Minibinder variants against the CheY-P phosphatase CheX

The target was the CheY-P phosphatase CheX from Bacillaceae.

Target sequence: MTAGEKSMNEIIKDVYNGSIVSVKKIIPIDPEVSAPKLIQPPLRVDFGVMIGYTGNVKGELILQSNDAFFSHIGEKMFGMPVEGDMLDSFAGELGNMIAGSLSTYLSEQGLTTDITHPTILKGDATLSGFKRALLVEVAYPNDQILSIYLLLNN

Starting binder sequence: GIRIPLPETDRPVVTRAVLPSGVEVEVEASLAPSGRYYFRVGLAYRARRTGELVEREFDFYFLQDDPKRQLMAEAYVVNRARRFAAAD

The two are predicted to dock like this:
Amino acid sequence: MTAGEKSMNEIIKDVYNGSIVSVKKIIPIDPEVSAPKLIQPPLRVDFGVMIGYTGNVKGELILQSNDAFFSHIGEKMFGMPVEGDMLDSFAGELGNMIAGSLSTYLSEQGLTTDITHPTILKGDATLSGFKRALLVEVAYPNDQILSIYLLLNN
Amino acid sequence: GIRIPLPETDRPVVTRAVLPSGVEVEVEASLAPSGRYYFRVGLAYRARRTGELVEREFDFYFLQDDPKRQLMAEAYVVNRARRFAAAD
């Protein structure tokens, strides 16, 4: 443990808490957040967005759901239909907004981070370049789920 | 709606408008690291329930990589303003 720095467990807790705060801040639908689960590779993503973190926190944030729910989130956020070509653009922006909010949250906890440009994951993408990930499932009305994966590289 | 000009230099761009609902909006748009815009939004309006002046604020980041981003940012601001006013 580095003097004056947070432990890995404290960093994981900050990232977990910050992701929940950020989802609640950005997505205007009442959530019910499940306890986190630890998962191992591979991770399969039918549709989602991935954003990398560098600096004091190194890893990836992945938001995953189905096309229809991303579209629904977009309609709630923007007050207009989000369909077709707009869906990918929206998914990227949603990932960016949540990641930016999380980065700000982490800065308030003394953790300096930078974030990458979002990458859209679709077509049943398989990810295996990580050792472990935290999965947080966020439930919404009508049996809709947003899955948040926190891939921590170490 | 509202038209939000995007900054082209390190000097923030401030936009003020009054939405059809009567909500007063002030948006400060600035350049942010890693190819992003940063928006700070202030709202002022009279609450429907009480008639009292209410001030709300929020902020968000947007990417710079697609012209559609400006329209999305404008829509987001209007929709968030509408939601705040409806809740008050």
């Amino acid at each position: 443990m580095t003097a004056g720095e947070k432990s890995m467990n404290e960093i994981i807790k900050d990232v977990y808490n910050g992701s929940i705060v950020s989802v609640k801040k950005i997505i205007p639908i009442d959530p019910e957040v499940s306890a986190p689960k630890l998962i191992q590779p591979p991770l399969r993503v039918d549709f989602g967005v991935m954003i990398g973190y560098t600096g004091n926190v190194k890893g990836e944030l992945i938001l995953q759901s189905n096309d229809a729910f991303f579209s629904h989130i977009g309609e709630k956020m923007f007050g207009m239909p989000v369909e077709g070509d707009m869906l990918d653009s929206f998914a990227g922006e949603l990932g960016n907004m949540i990641a930016g909010s999380l980065s700000t949250y982490l800065s308030e906890q003394g953790l300096t981070t930078d974030i990458t440009h979002p990458t859209i994951l679709k077509g049943d993408a398989t990810l295996s370049g990580f050792k472990r990930a935290l999965l947080v499932e966020v439930a919404y009305p009508n049996d809709q789920i947003l899955s948040i994966y926190l891939l921590l590289n170490n | 709606g509202i038209r939000i000009p995007l900054p082209e230099t390190d000097r923030p761009v401030v936009t003020r408008a009054v939405l059809p609902s009567g909500v007063e909006v002030e948006v400060e748009a600035s350049l942010a690291p890693s190819g992003r815009y940063y928006f700070r939004v202030g709202l002022a309006y009279r609450a429907r329930r009480t008639g009292e002046l209410v001030e709300r604020e929020f902020d968000f980041y947007f990417l710079q990589d697609d012209p559609k981003r400006q329209l999305m940012a404008e829509a987001y601001v209007v929709n968030r303003a509408r939601r705040f006013a409806a809740a008050d």

Every structure and every effect on binding described here was computed, and none was measured.

Round 1. The swap S34N, in a binder loop, was computed to be favorable relative to the starting design. Asn34, like the serine before it, only grazed target Asp114 and Ile115. Elsewhere, binder Asp66 gained a hydrogen bond to target Ser89 but came near the like-charged target Glu93. Binder Tyr61 lost its contacts with target Gly100 and Thr104, and binder Arg69 lost its salt bridge to Glu93. These mixed changes did not explain the gain. S34N was carried forward.

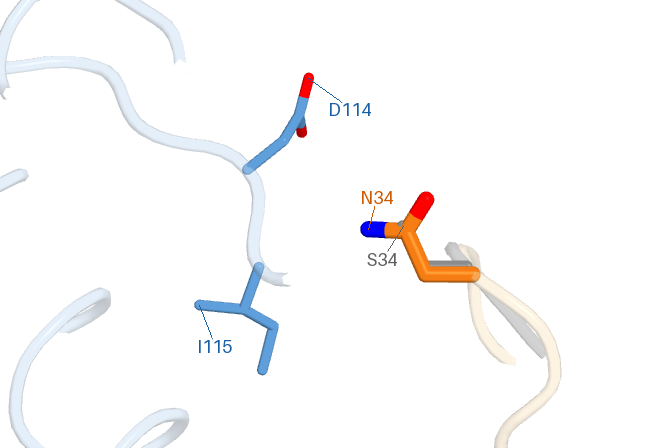
S34N beside target Asp114 and Ile115, with the old side chain in gray, the new one in orange and target residues in blue. Throughout, dashed lines are the polar contacts of just the one model drawn; some don't hold up in repeat predictions, and the text doesn't count them.

Round 2. With the loop swap D65H, predicted binding was far weaker than for the best design so far. Binder Asp65 had rested against target His117 and hydrogen-bonded to it, whereas the variant could not be placed reliably on the target. A small carboxylate probably suited that histidine better than a second, bulkier imidazole did. Asp65 stayed.

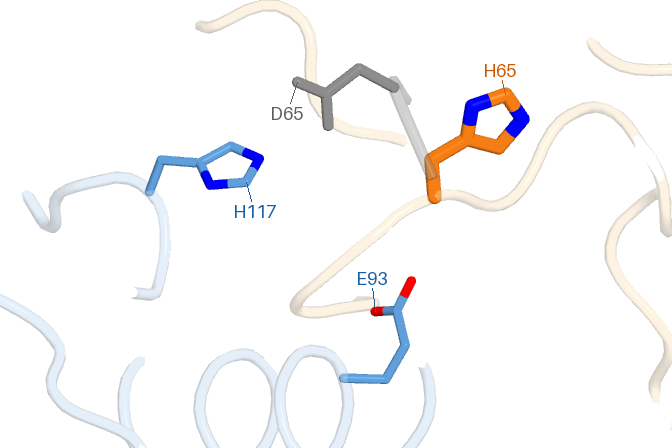
D65H laid onto the earlier design's pose, with target Glu93 and His117.

Round 3. N79F, in the binder helix, was computed to be strongly unfavorable. Asn79 had hydrogen-bonded to the backbone of target Lys76 and Met77 while lying against target Met77, Phe78 and Gly79. No dependable complex emerged for the variant. A phenyl ring cannot replace an amide's hydrogen bonds, and its bulk may also have fitted poorly so near the target backbone. The swap was dropped.

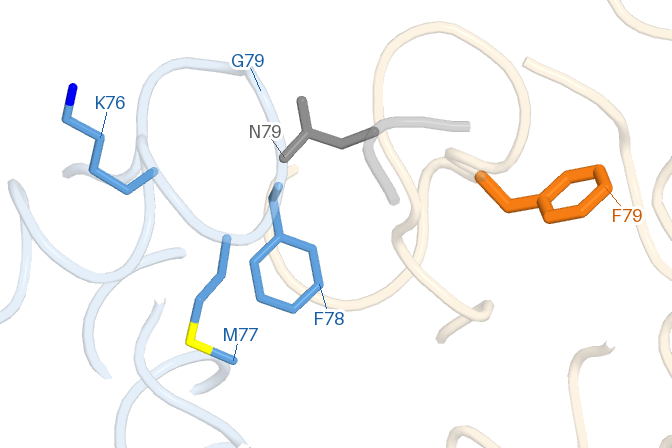
N79F superimposed on the earlier design's pose, near target Lys76, Met77, Phe78 and Gly79.

Round 4. R3E, G42F, L63S and M72F were made together, and predicted binding became much weaker. Binder positions 3 and 42 had no consistent target contact before or after. In the binder's fourth strand, Ser63 kept the backbone hydrogen bond to target Glu93 but lost leucine's packing against target Glu93, Asn96, His117 and Pro118. In the helix, binder Phe72 reached target Met80 and left Glu93. Losing the leucine's nonpolar surface was a plausible cost, though no swap was isolated. None was kept.

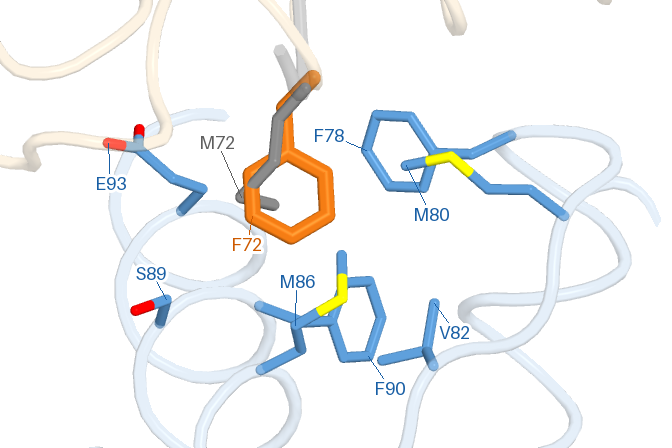
M72F among target Phe78, Met80, Val82, Met86, Ser89, Phe90 and Glu93.

Round 5. Y61S, in the fourth strand, gave far weaker predicted binding. Binder Tyr61 had held target Asn96 through a backbone hydrogen bond, which serine could in principle also make, yet the variant's position on the target was uncertain. That contact therefore did not explain the loss. The aromatic residue may have supported the strand or covered nearby target surface, and it was retained.

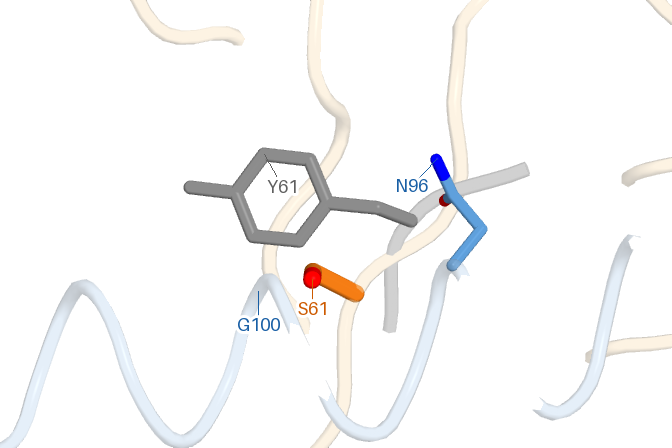
Y61S with target Asn96 and Gly100.

Round 6. The helix swap A75H made predicted binding stronger. Binder His75 lay against target Phe78 and Met80, as alanine had, and binder Asp66 gained packing against target Glu93. An imidazole ring might have covered the aromatic and sulfur-containing side chains more fully than a methyl group, but the unchanged partners left the reason unclear. This variant, carrying S34N and A75H, became the best design so far.

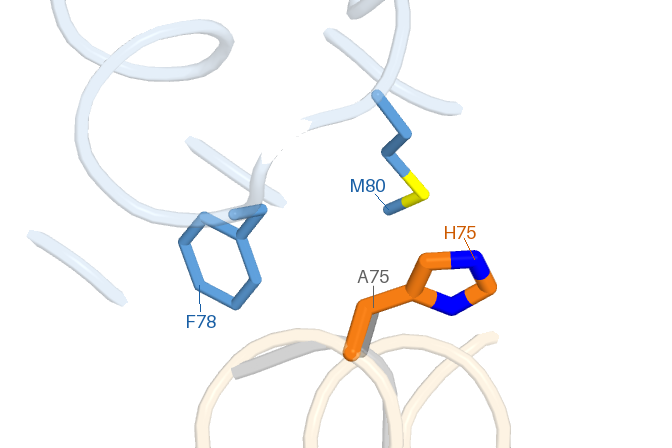
A75H next to target Phe78 and Met80.

Round 7. The combination of R36L, F62N, L71W and M72L was computed to be highly unfavorable. Binder Arg36, in the third strand, had hydrogen-bonded to target Asn96 and the backbone of target Thr116. Binder Phe62 and Met72 had both pressed against target Phe78 and Glu93, among other residues, while binder Leu71 had only brushed target Met86. The variant had no trustworthy docking. Removing arginine's hydrogen-bond donors or making position 62 polar could each have hurt, but the effects could not be separated. The set was discarded.

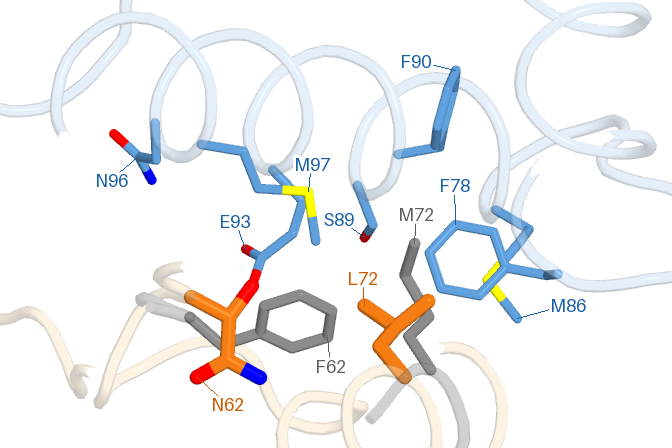
M72L and F62N with target Phe78, Met86, Ser89, Phe90, Glu93, Asn96 and Met97.

Round 8. After R11E, F62I, D66S and H75A, predicted binding was weaker. Binder position 11 made no lasting target contact in either form. Binder Ile62 still touched target Glu93 but lacked phenylalanine's reach to target Phe78 and Met97. Binder Ser66 hydrogen-bonded to Glu93 instead of target Ser89, and binder Ala75 lost target Met80. The backbone hydrogen bond from binder Tyr61 to target Asn96 also disappeared. Thinner hydrophobic coverage may have outweighed some new contacts elsewhere, though no single swap could be blamed. None was carried forward.

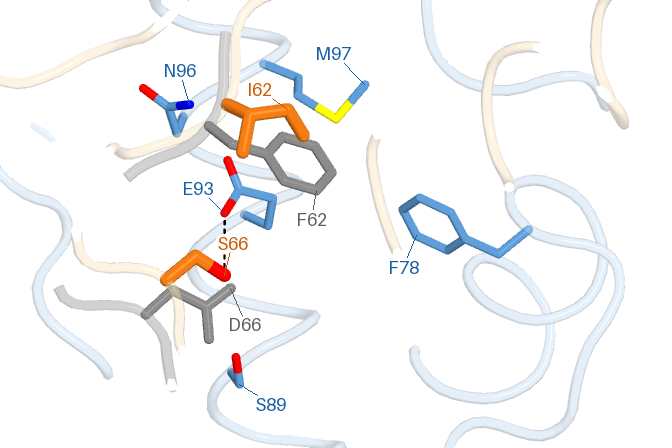
F62I and D66S with target Phe78, Ser89, Glu93, Asn96 and Met97.

Round 9. L63Q, in the fourth strand, was computed to be unfavorable. Binder Gln63 preserved the backbone hydrogen bond to target Glu93 and the contact with target His117, and added a hydrogen bond to target Asn96. It gave up leucine's packing against target Glu93, Asn96 and Pro118. As with serine in round 4, this suggested that nonpolar fit mattered here, and the extra hydrogen bond apparently did not compensate. Leu63 stayed.

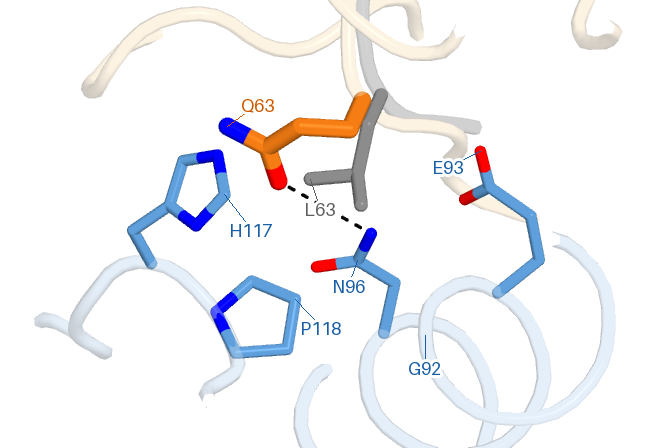
L63Q among target Gly92, Glu93, Asn96, His117 and Pro118.

Round 10. M72W, in the helix, left predicted binding much weaker. Binder Met72 had nestled among target Phe78, Met86, Ser89, Phe90 and Glu93, and the prediction found no convincing arrangement for the variant. With the surrounding binder side chains as they then were, this largely hydrophobic site probably accommodated flexible methionine more easily than a large, rigid indole. The best design so far was unchanged.

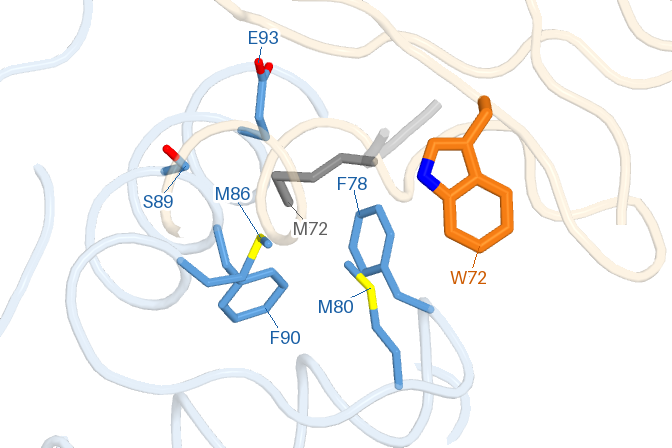
M72W laid onto the earlier design's pose, with target Phe78, Met80, Met86, Ser89, Phe90 and Glu93.

Round 11. With R83Q, near the end of the helix, predicted binding was about the same. Binder Gln83 kept arginine's contact with target Pro28 and added a hydrogen bond to the backbone of target Lys76. Other contacts shifted both ways: binder Arg69 regained its salt bridge to target Glu93, for example, while binder Lys68 left target Met86. A positive charge at position 83 seemed dispensable, but the variant was not adopted.

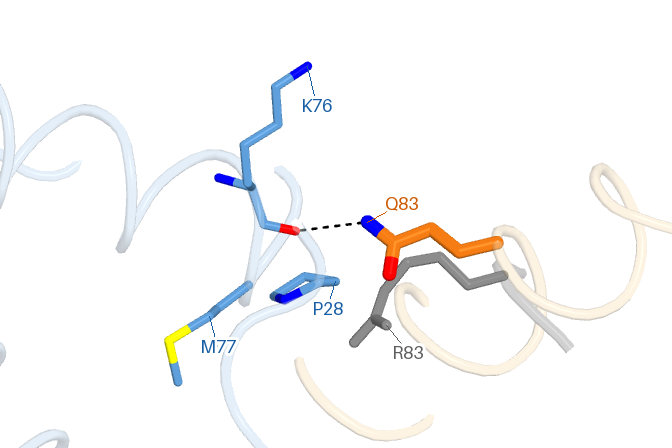
R83Q near target Pro28, Lys76 and Met77.

Round 12. Together, F62Y, K68R, M72I and Y76Q were computed to be very unfavorable. Binder Phe62, Met72 and Tyr76 had surrounded target Phe78, with Tyr76 also covering target Met77 and Met97, and binder Lys68 had lain along target Met86 and Ser89. The new complex was too uncertain to interpret. Polar glutamine may have been a poor substitute for a ring over that hydrophobic surface, although any of the swaps could have contributed. All were dropped.

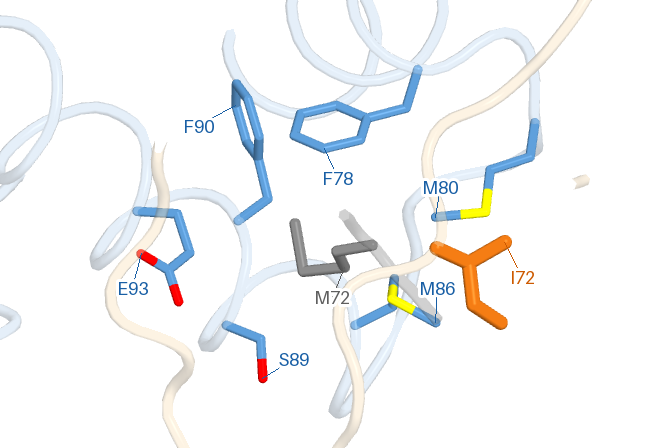
M72I superimposed on the earlier design's pose, among target Phe78, Met80, Met86, Ser89, Phe90 and Glu93.

Round 13. Y61F, F62I, M72W and R83Q were combined, and predicted binding was stronger. Binder Trp72 kept all of methionine's partners, reached target Val82 and hydrogen-bonded to target Ser89. Binder Ile62 touched only target Glu93, withdrawing from target Phe78 and Met97. Binder Phe61 retained the backbone hydrogen bond to target Asn96 and lay over target Gly100, while binder Gln83 again bonded to the backbone of target Lys76. Because M72W alone had been strongly unfavorable, one reading was that the smaller residue at 62 made room for the indole beside Phe78. That pair was not tested separately, so the gain belonged to the whole set, which entered the best design so far.

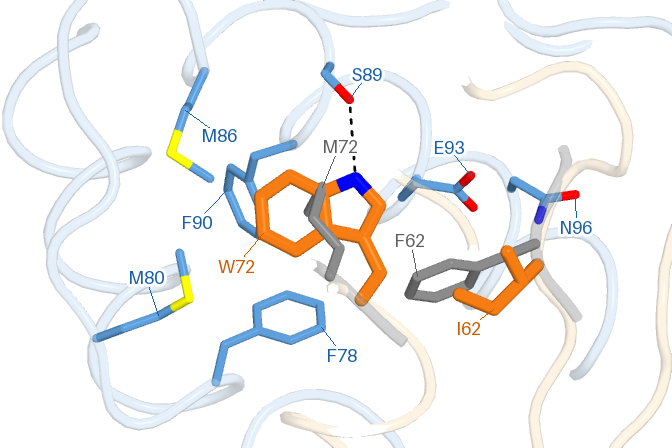
M72W and F62I with target Phe78, Met80, Met86, Ser89, Phe90, Glu93 and Asn96.

Round 14. N34H, D59E, Y76V and R80V jointly produced far weaker predicted binding. Binder Asp59 had formed a salt bridge with target Lys25, and binder Arg80 had bonded to that residue's backbone and leaned on target Pro28. Binder Tyr76 had combined its hydrophobic contacts with a hydrogen bond to the backbone of target Ile26, whereas binder Asn34 was peripheral. The variant could not be positioned with confidence. Valine's short, nonpolar side chain could supply neither hydrogen bond, a possible cause that was not isolated. The swaps were not kept.

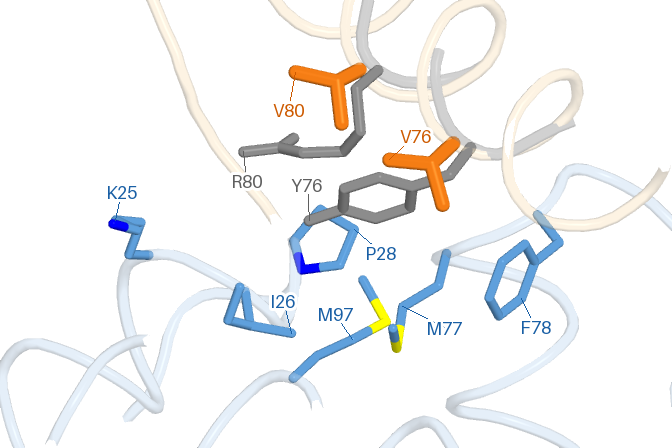
Y76V and R80V laid onto the earlier design's pose, with target Lys25, Ile26, Pro28, Met77, Phe78 and Met97.

Round 15. The set F61S, I62V, K68E and L71E was computed to be strongly unfavorable. Binder Phe61, Ile62, Lys68 and Leu71 had rested on target Gly100, Glu93, Met86 and Met80, respectively, and no reliable binding mode remained after the swaps. Serine at 61 was a likely contributor, given round 5. Placing carboxylates beside the target methionines may have added a cost. The set was rejected.

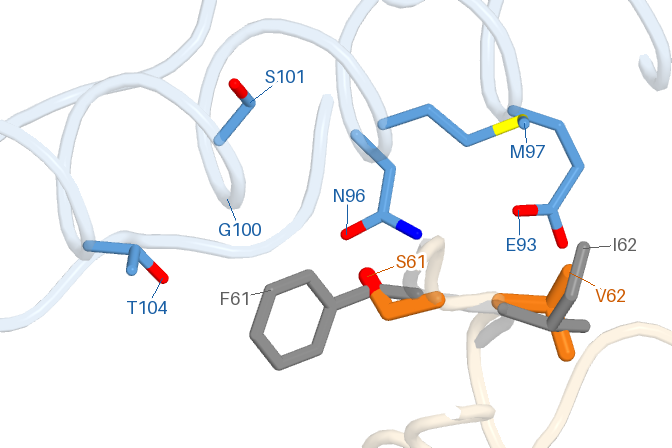
F61S and I62V with target Glu93, Asn96, Met97, Gly100, Ser101 and Thr104.

Round 16. H75A was computed to be roughly neutral. Binder Ala75 stayed against target Phe78 but lost histidine's contact with target Met80. The advantage of histidine in round 6 thus seemed to depend on its surroundings, perhaps because binder Leu71 now also covered Met80. His75 was retained.

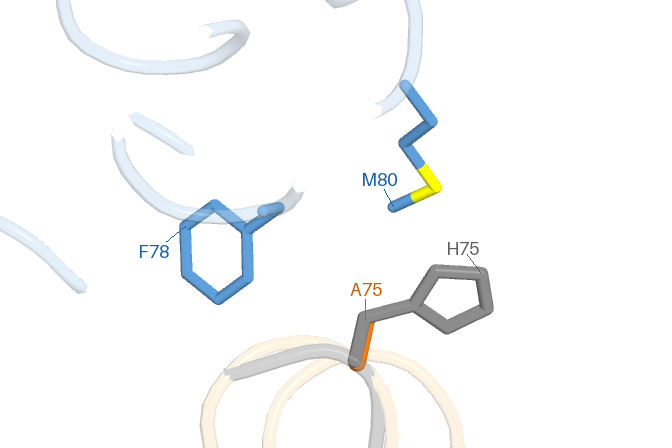
H75A beside target Phe78 and Met80.

Round 17. The loop swap K68T left predicted binding essentially unchanged. Binder Lys68 had lain against target Met86, while threonine only skimmed target Met86 and Ser89. That packing therefore appeared to contribute little, and the swap was not carried forward.

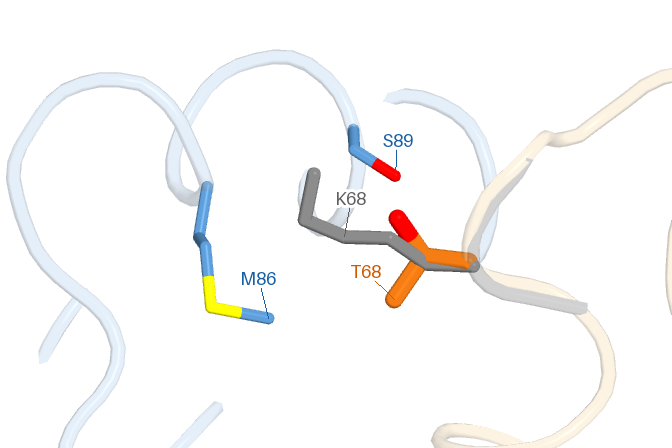
K68T near target Met86 and Ser89.

The best design overall was that of round 13, which differed from the start by S34N, Y61F, F62I, M72W, A75H and R83Q. Its predicted binding was far stronger than that of the starting design, and its interface was modelled with confidence.

Final binder sequence: GIRIPLPETDRPVVTRAVLPSGVEVEVEASLAPNGRYYFRVGLAYRARRTGELVEREFDFFILQDDPKRQLWAEHYVVNRARQFAAAD

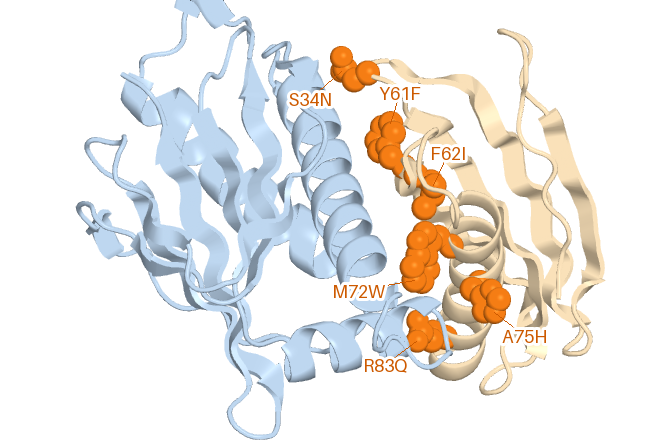
The whole final complex, with the target in pale blue, the binder in pale orange and the side chains that differ from the start as orange spheres.

The predictions favored a binder helix covering the hydrophobic surface around target Phe78. On the binder, this meant tryptophan at 72, accompanied by the smaller Ile62 along with Phe61 and Gln83, and tyrosine at 76 over target Met77 and Met97. A compact amide at binder position 79 supplied hydrogen bonds to the target backbone.

Along the binder's fourth strand and the following loop, they favored backbone hydrogen bonds to target Glu93 and Asn96, an aromatic residue at 61, leucine at 63 and aspartate at 65 facing target His117. Binder Arg36, Asp59 and Arg80 added polar links, although these, like Tyr76, were only changed in groups. Asparagine was preferred to serine at binder position 34 for unclear reasons, and positions 68, 75 and 83 each tolerated a smaller side chain in at least one setting.

The predictions argued against serine at binder position 61, polar residues at 63, histidine at 65, phenylalanine at 79, and enlarging residue 72 to tryptophan without adjusting its neighbors.